User: The target is glutathione peroxidase from Nitrobacteraceae.

Target sequence: MTETIENPPLPDRLSVDPRSPYYNEAVLQRDVGIRFKGAEKSNVEEYCVSEGWVRVPAGAAKDRHGNPLLIKLSGEVEPYYRD

Starting minibinder: SKKRLRILIEGKRIIKRVVRRLRKSGISKKQINKFIKVGYKELKKLSKDKEYLNISKKELVEILLALILQKEDDFSMKAAMVVKKFEAEVIALQ

The predicted pose of the binder on its target:
């Protein structure tokens, strides 16, 4: 009747930041990989499949209040579990 | 100077604490080695910048880890999560 899913599907949007509403520790504890524009992409801190972007850290710059900057890169996103 | 040495000592301690967490979380040796290399390089730069010599310990955690993440080019989402959790714990004073 009802099946239990042991491996949840990867979310459409996921963030590594515990202060984000898209943070999901159960998913992040697994080894999540990201293919971006068909190639493996490292340093991804957030992704969204439906909107087609990743967020990665930007250089050494910070704003006047010391906030770190992330850059949104547009393109095809394919998250997967490496194991 | 004394201020420069303080930054170097505190920064090295931060890097070591994060490395311990990365190892405990099963992060690959390759990723950890790059974190260490980038971390010491960025710490040395910070210690030479007069703007950063008087920052607090919490500010040093936030700034140093942000710089490492910005310069690290081989980090998984899990590794980034470990670093972000450490930062959040120190800043929130859990």
């Amino acid at each position: 009747m009802t099946e239990t899913i042991e491996n949840p599907p990867l979310p459409d949007r996921l963030s590594v930041d515990p202060r984000s509403p898209y943070y999901n520790e159960a998913v992040l504890q697994r080894d999540v990989g990201i293919r971006f524009k068909g190639a493996e992409k490292s340093n991804v801190e957030e992704y969204c499949v439906s909107e087609g972007w990743v967020r990665v850290p930007a250089g050494a710059a910070k704003d006047r209040h010391g906030n770190p900057l992330l850059i949104k890169l547009s393109g095809e996103v394919e998250p997967y579990y490496r194991d | 100077s004394k201020k420069r040495l303080r930054i170097l000592i505190e920064g090295k301690r931060i890097i070591k604490r994060v490395v311990r967490r990365l190892r405990k979380s099963g992060i690959s040796k390759k990723q950890i080695n790059k974190f260490i290399k980038v971390g010491y390089k960025e710490l040395k730069k910070l210690s030479k910048d007069k703007e950063y010599l008087n920052i607090s310990k919490k500010e040093l955690v936030e700034i140093l880890l942000a710089l490492i993440l910005q310069k690290e080019d081989d980090f998984s989402m899990k590794a980034a999560m470990v670093v972000k959790k450490f930062e959040a714990e120190v800043i929130a004073l859990q």

All structures here, and all effects on binding, are computed rather than measured.

The binder's K78, in helix 4, rests against target Q29 and hydrogen-bonds to its backbone. What does K78R do?

Expert: Predicted binding is essentially unchanged, so the starting sequence remains the working design. R78 lies against target L28 and Q29 without the hydrogen bond. Another long, positive side chain seems an adequate substitute.

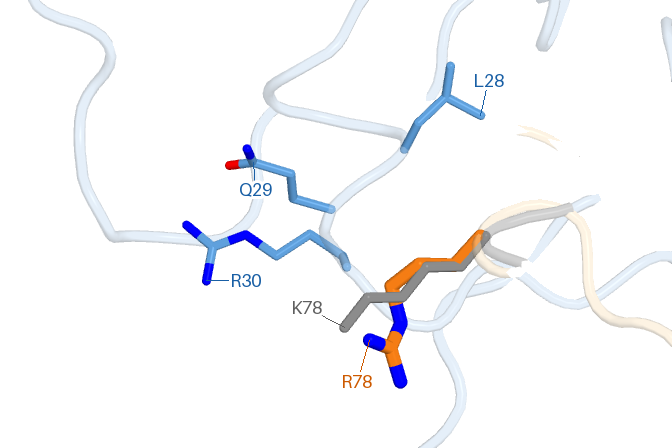
K78R beside target L28, Q29 and R30, with the old side chain gray, the new one orange and target residues blue. Throughout, dashed lines are the polar contacts of just the one model drawn; the discussion ignores those that don't recur across predictions.

User: What if that same lysine beside target Q29 becomes leucine, K78L?

Expert: Predicted binding is much weaker, and the mutant cannot be placed reliably on the target. Leucine may lack the reach and polar tip that suit this spot.

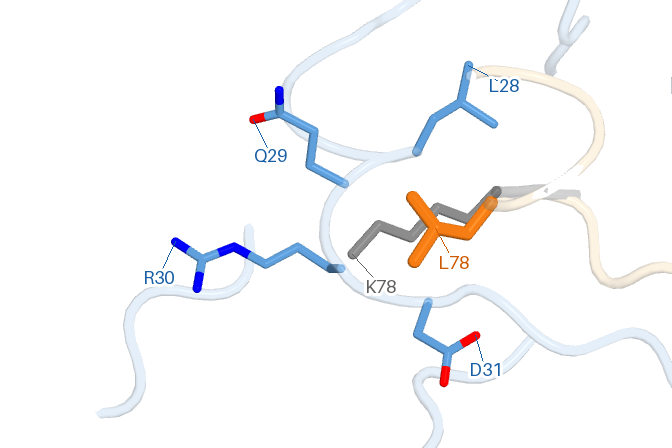
K78L with target L28, Q29, R30 and D31.

User: And an aromatic ring there, K78W?

Expert: It is expected to reduce affinity, and its contacts are uncertain. Together, these substitutions suggest that position 78 prefers a flexible, charged side chain to a hydrophobic one.

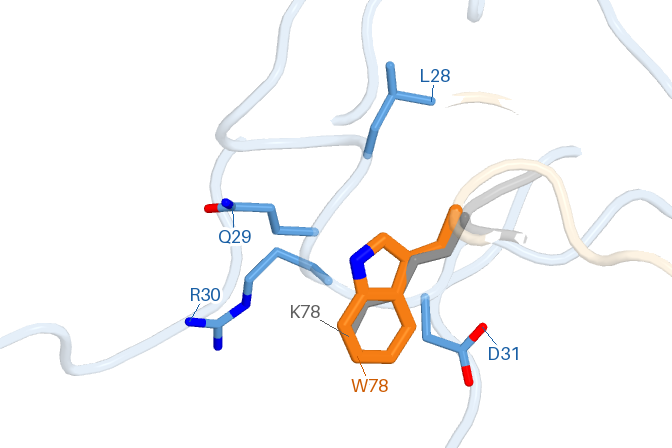
K78W with target L28, Q29, R30 and D31.

User: How about E72F/M77F/K84Y? The binder's E72 backbone hydrogen-bonds to target N43, M77 nestles among target L14, V16, L28, I34, V44 and Y47, and K84 grazes target V16, P18 and E45.

Expert: This mutant is predicted to bind far worse. No dependable arrangement emerges. A rigid ring may fit the hydrophobic pocket less well than methionine, but the other edits could also be responsible.

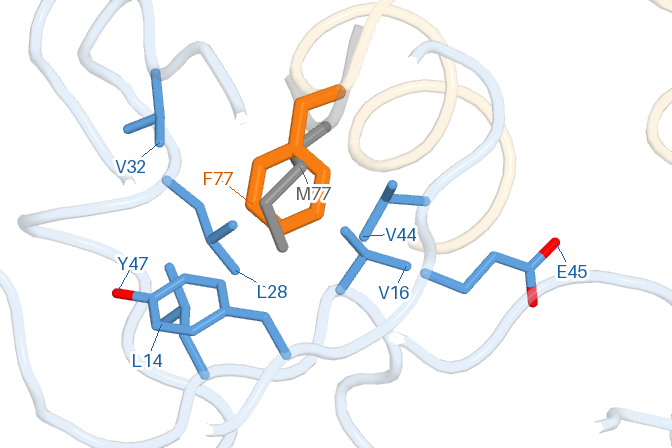
M77F among target L14, V16, L28, V44 and Y47.

User: What about D73V/F75T/M81K? In the binder's loop, D73 brushes target S42 and N43, and the F75 backbone hydrogen-bonds to N43. In helix 4, M81 leans on target Y23 and L28.

Expert: Predicted binding is weaker, with no trustworthy picture of the new contacts. Placing a charge against a largely nonpolar patch is one possible cost, though it cannot be separated from the loop edits.

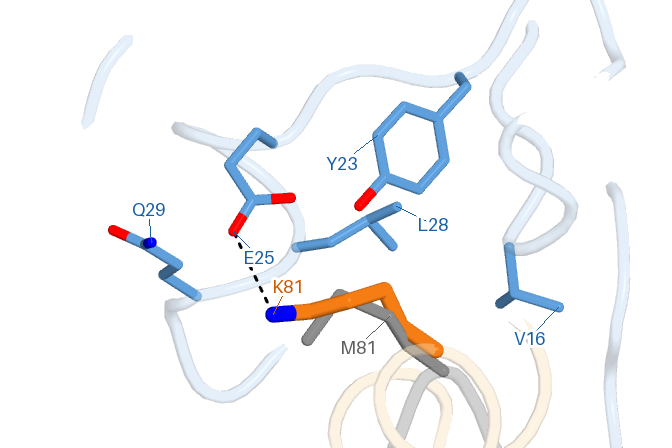
M81K near target V16, Y23, E25, L28 and Q29.

User: Binder K85 forms a salt bridge with target E25, and E87 only skims target R19. What happens with K85L/E87Q?

Expert: The pair is expected to reduce affinity. The bound geometry is unclear, but leucine cannot form that salt bridge, which plausibly contributes.

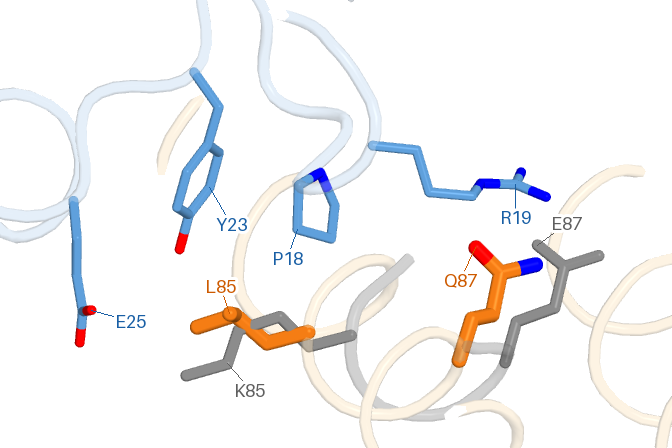
K85L/E87Q with target P18, R19, Y23 and E25.

User: What does M77G do to the binder, given that the methionine sits in the target pocket around L14, V16 and L28?

Expert: The mutant is predicted to bind much worse, and no convincing complex forms. Glycine has no side chain to fill the pocket and may also loosen helix 4, suggesting that M77 is an anchor.

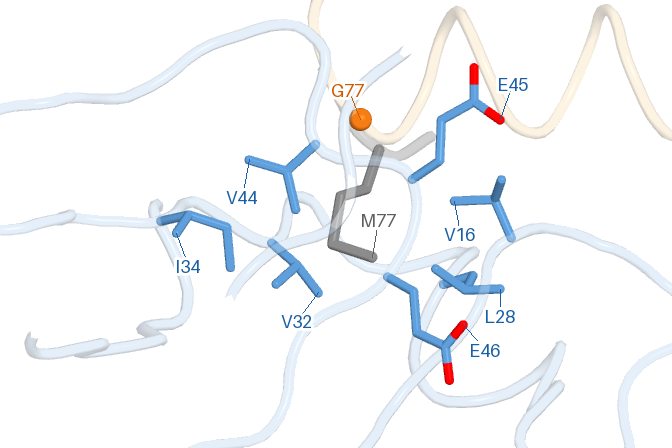
M77G laid onto the working design's pose, with target V16, L28, V32, I34 and V44.

User: In binder helix 3, E62 lightly contacts target G66, and L69 grazes target N43, E45 and P57. How does E62I/L69I fare?

Expert: Predicted binding is weaker. The mutant's placement is uncertain, and such faint original contacts do not explain the loss.

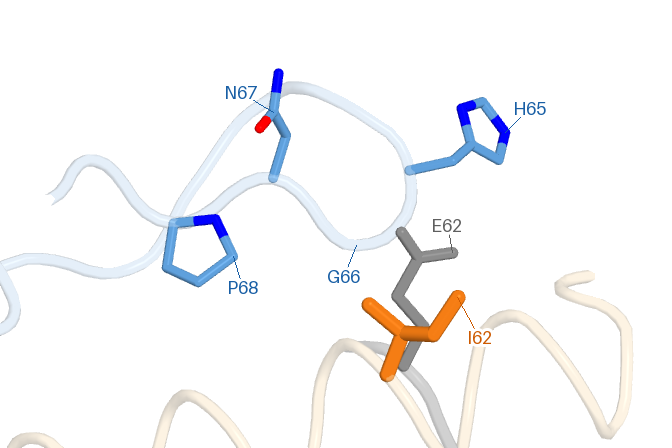
E62I near target H65, G66, N67 and P68.

User: And K71F/K84R/K85N? Binder K71 has no stable partner, K84 brushes target V16, P18 and E45, and K85 pairs with target E25.

Expert: These edits are expected to reduce affinity sharply, and they leave no reliable structure to inspect. Losing the K85 salt bridge is again a suspect, although no edit is isolated.

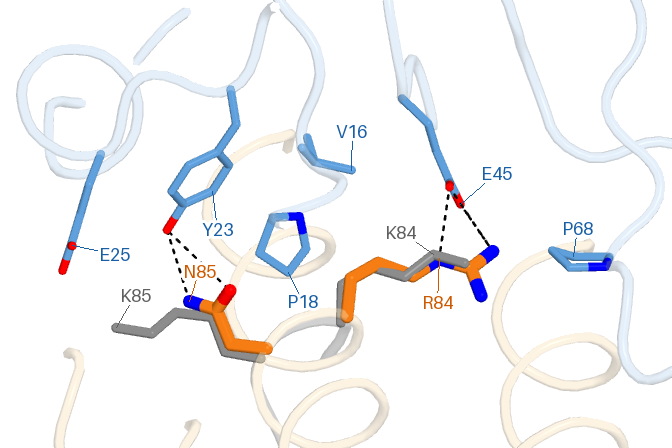
K84R/K85N with target V16, P18, Y23, E25 and E45.

User: M77V/M81I replaces the binder's pocket methionine and the one against target Y23 and L28. What follows?

Expert: Predicted binding is far weaker, and the new contacts are unresolved. Both replacements are hydrophobic but shorter and branched near the backbone, so reach and shape probably matter at one or both sites.

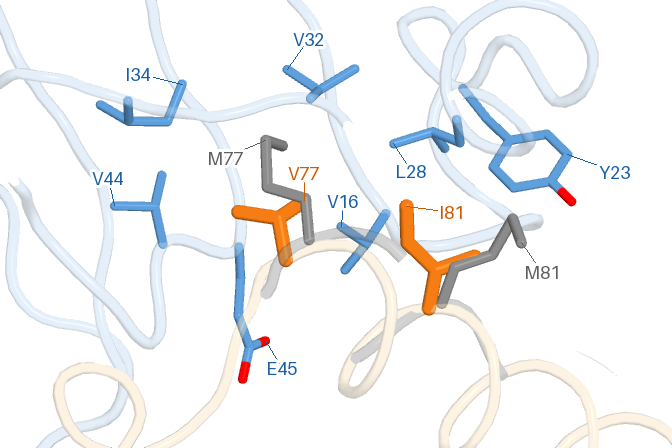
M77V/M81I laid onto the working design's pose, with target V16, Y23, L28, I34 and V44.

User: What about Q70S/A80L? Binder Q70 lies along target P57, A58 and G59, hydrogen-bonding to the backbones of A58 and G59, while A80 touches target V16.

Expert: This mutant is predicted to bind better and becomes the working design. L80 reaches target V16, N43 and E45, whereas S70 loses the hydrogen bonds and only skims target P57 through A60. The extra surface covered by leucine may outweigh that loss, though neither edit is seen alone.

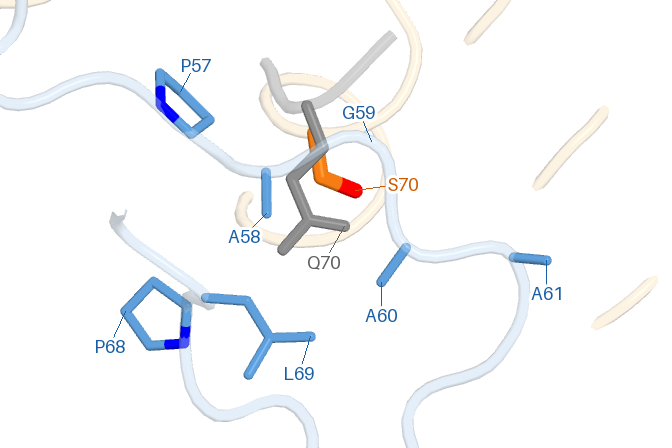
Q70S beside target P57, A58, G59, A60 and P68.

User: Binder D74, in the loop, makes only glancing contact with target S42 and N43. What does D74G do?

Expert: It is expected to enhance affinity greatly, and it joins the working design. The G74 backbone hydrogen-bonds to target S42 and N43. Elsewhere, binder S70 settles against target G59, and M81 against target E25. Glycine's flexibility and small size probably let the loop draw closer.

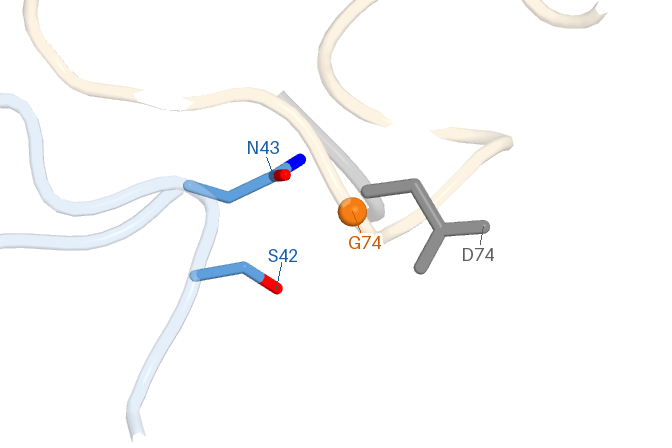
D74G with target S42 and N43.

User: Binder D73 now hydrogen-bonds to target S42, and M81 contacts target Y23, E25, L28 and Q29. How does D73P/M81R compare?

Expert: Predicted binding is weaker, so neither edit is kept. R81 hydrogen-bonds to target Y23, rests on Y23 and L28, and forms a salt bridge with E25, but P73 loses the bond to target S42. Binder F75 and M77 lose packing against target N43 and V44 respectively, and K78 loses its bond to target Q29. The new polar contacts apparently cannot repay these scattered losses.

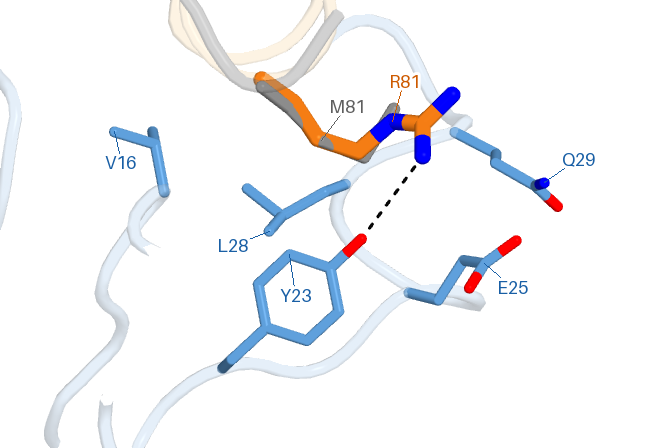
M81R with target V16, Y23, E25, L28 and Q29.

User: What of I63A/M81F/K84R? Binder I63 touches target K62, M81 covers that same patch, and K84 now lies on target V16 and forms a salt bridge with E45.

Expert: Predicted binding is stronger, and all three edits enter the working design. F81 keeps methionine's partners and adds target V16, R84 keeps lysine's contacts, and A63 has no lasting contact. Binder A88 now meets target P18, while M77 loses target V44. A broad ring may cover the nonpolar patch more fully, but the credit belongs to the combination.

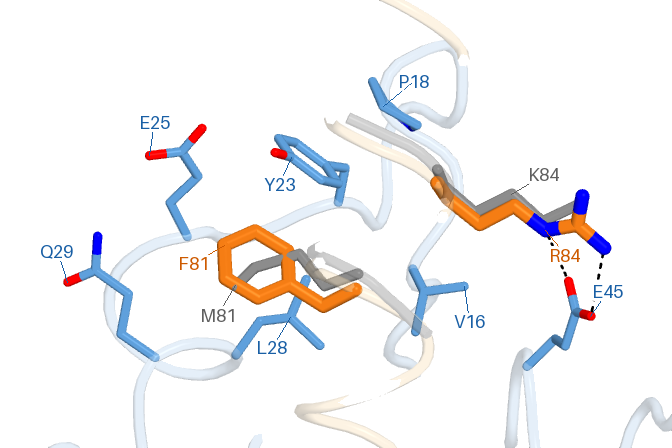
M81F/K84R with target V16, P18, Y23, E25, L28, Q29 and E45.

User: And D73Y/G74T/F75A? Binder D73 grazes target S42 and N43, the G74 backbone hydrogen-bonds to both, and F75 both rests on target N43 and bonds to it through the backbone.

Expert: The mutant is predicted to bind much worse. A75 keeps the backbone bonds but not the packing, T74 loses glycine's bonds, and Y73 merely brushes target N43. Binder E72 also loses its bond to N43, and F81 its contact with target V16. This fits the idea that a side chain at 74 holds the loop away, though the other edits may contribute.

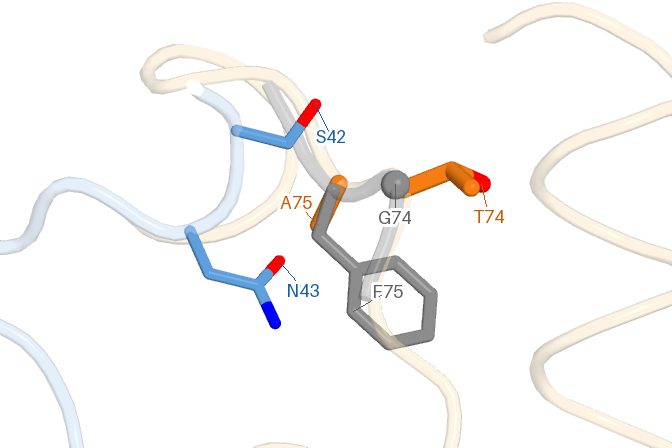
G74T/F75A beside target S42 and N43.

User: What does K85P do at the binder's salt bridge to target E25?

Expert: It is expected to reduce affinity substantially. P85 only grazes target P18, and binder F81 and A88 lose their contacts with target V16 and P18 respectively. Proline removes the charge and probably distorts helix 4 as well.

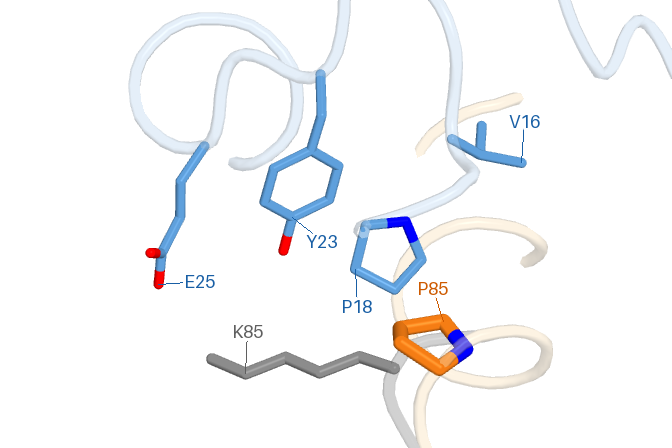
K85P with target V16, P18, Y23 and E25.

User: How about S70H/K71H/K78N? Binder S70 skims target P57, A58 and G59, K71 brushes target G59, and K78 rests on target Q29 and bonds to its backbone.

Expert: Predicted binding is far weaker, so the working design stands. H70 contacts target P57, G59, A60 and P68 and hydrogen-bonds to the G59 backbone, H71 meets target A60, and N78 trades target Q29 for R30. Target V44 regains binder M77 but loses L80, and target V16 loses binder F81 and R84. The gains along helix 3 may come at the expense of seating helix 4.

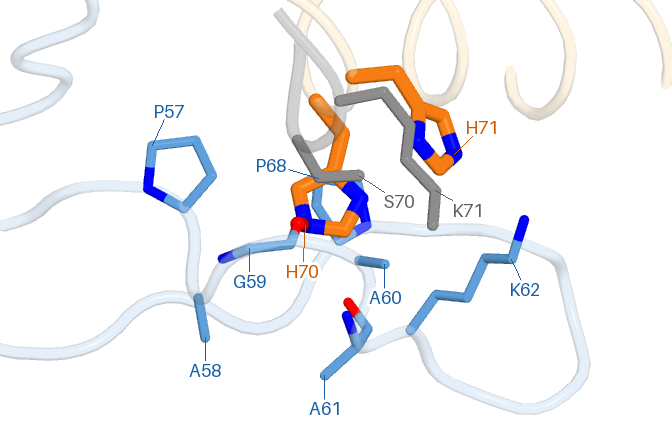
S70H/K71H with target P57, A58, G59, A60 and P68.

User: Which design comes out best overall, and what does this target want from a binder?

Expert: The best carries I63A/Q70S/D74G/A80L/M81F/K84R and is predicted to bind far better than the start, with a confidently modelled interface.

Final sequence: SKKRLRILIEGKRIIKRVVRRLRKSGISKKQINKFIKVGYKELKKLSKDKEYLNISKKELVEALLALILSKEDGFSMKALFVVRKFEAEVIALQ

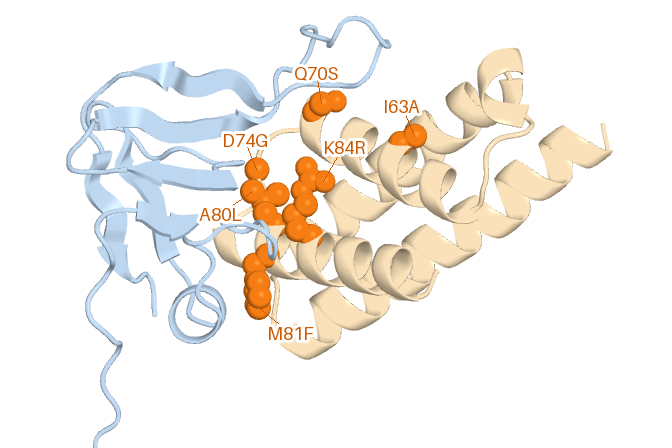
The whole final complex, with the target pale blue, the binder pale orange and side chains that differ from the start as orange spheres.

The predictions favor a hydrophobic face on binder helix 4. It has a flexible methionine at 77 against target L14, V16, L28 and Y47, leucine at 80 over target V16 and N43 through E45, and phenylalanine at 81 across target V16, Y23 and L28. Support for the latter two comes from combined edits.

Around that face, they favor long, positive side chains: lysine or arginine at 78 beside target Q29, arginine or lysine at 84 for target E45, and lysine at 85 for target E25. In the binder's loop, glycine at 74 joins the backbones of 69, 72 and 75 in hydrogen-bonding to target N43, and also bonds to target S42.

The predictions disfavor emptying the pocket at 77, hydrophobic residues at 78 and proline at 85. With less certainty, since the edits come in groups, they also argue against branched or aromatic residues at 77, positive charge at 81, uncharged residues at 85, threonine at 74 and histidines at 70 and 71.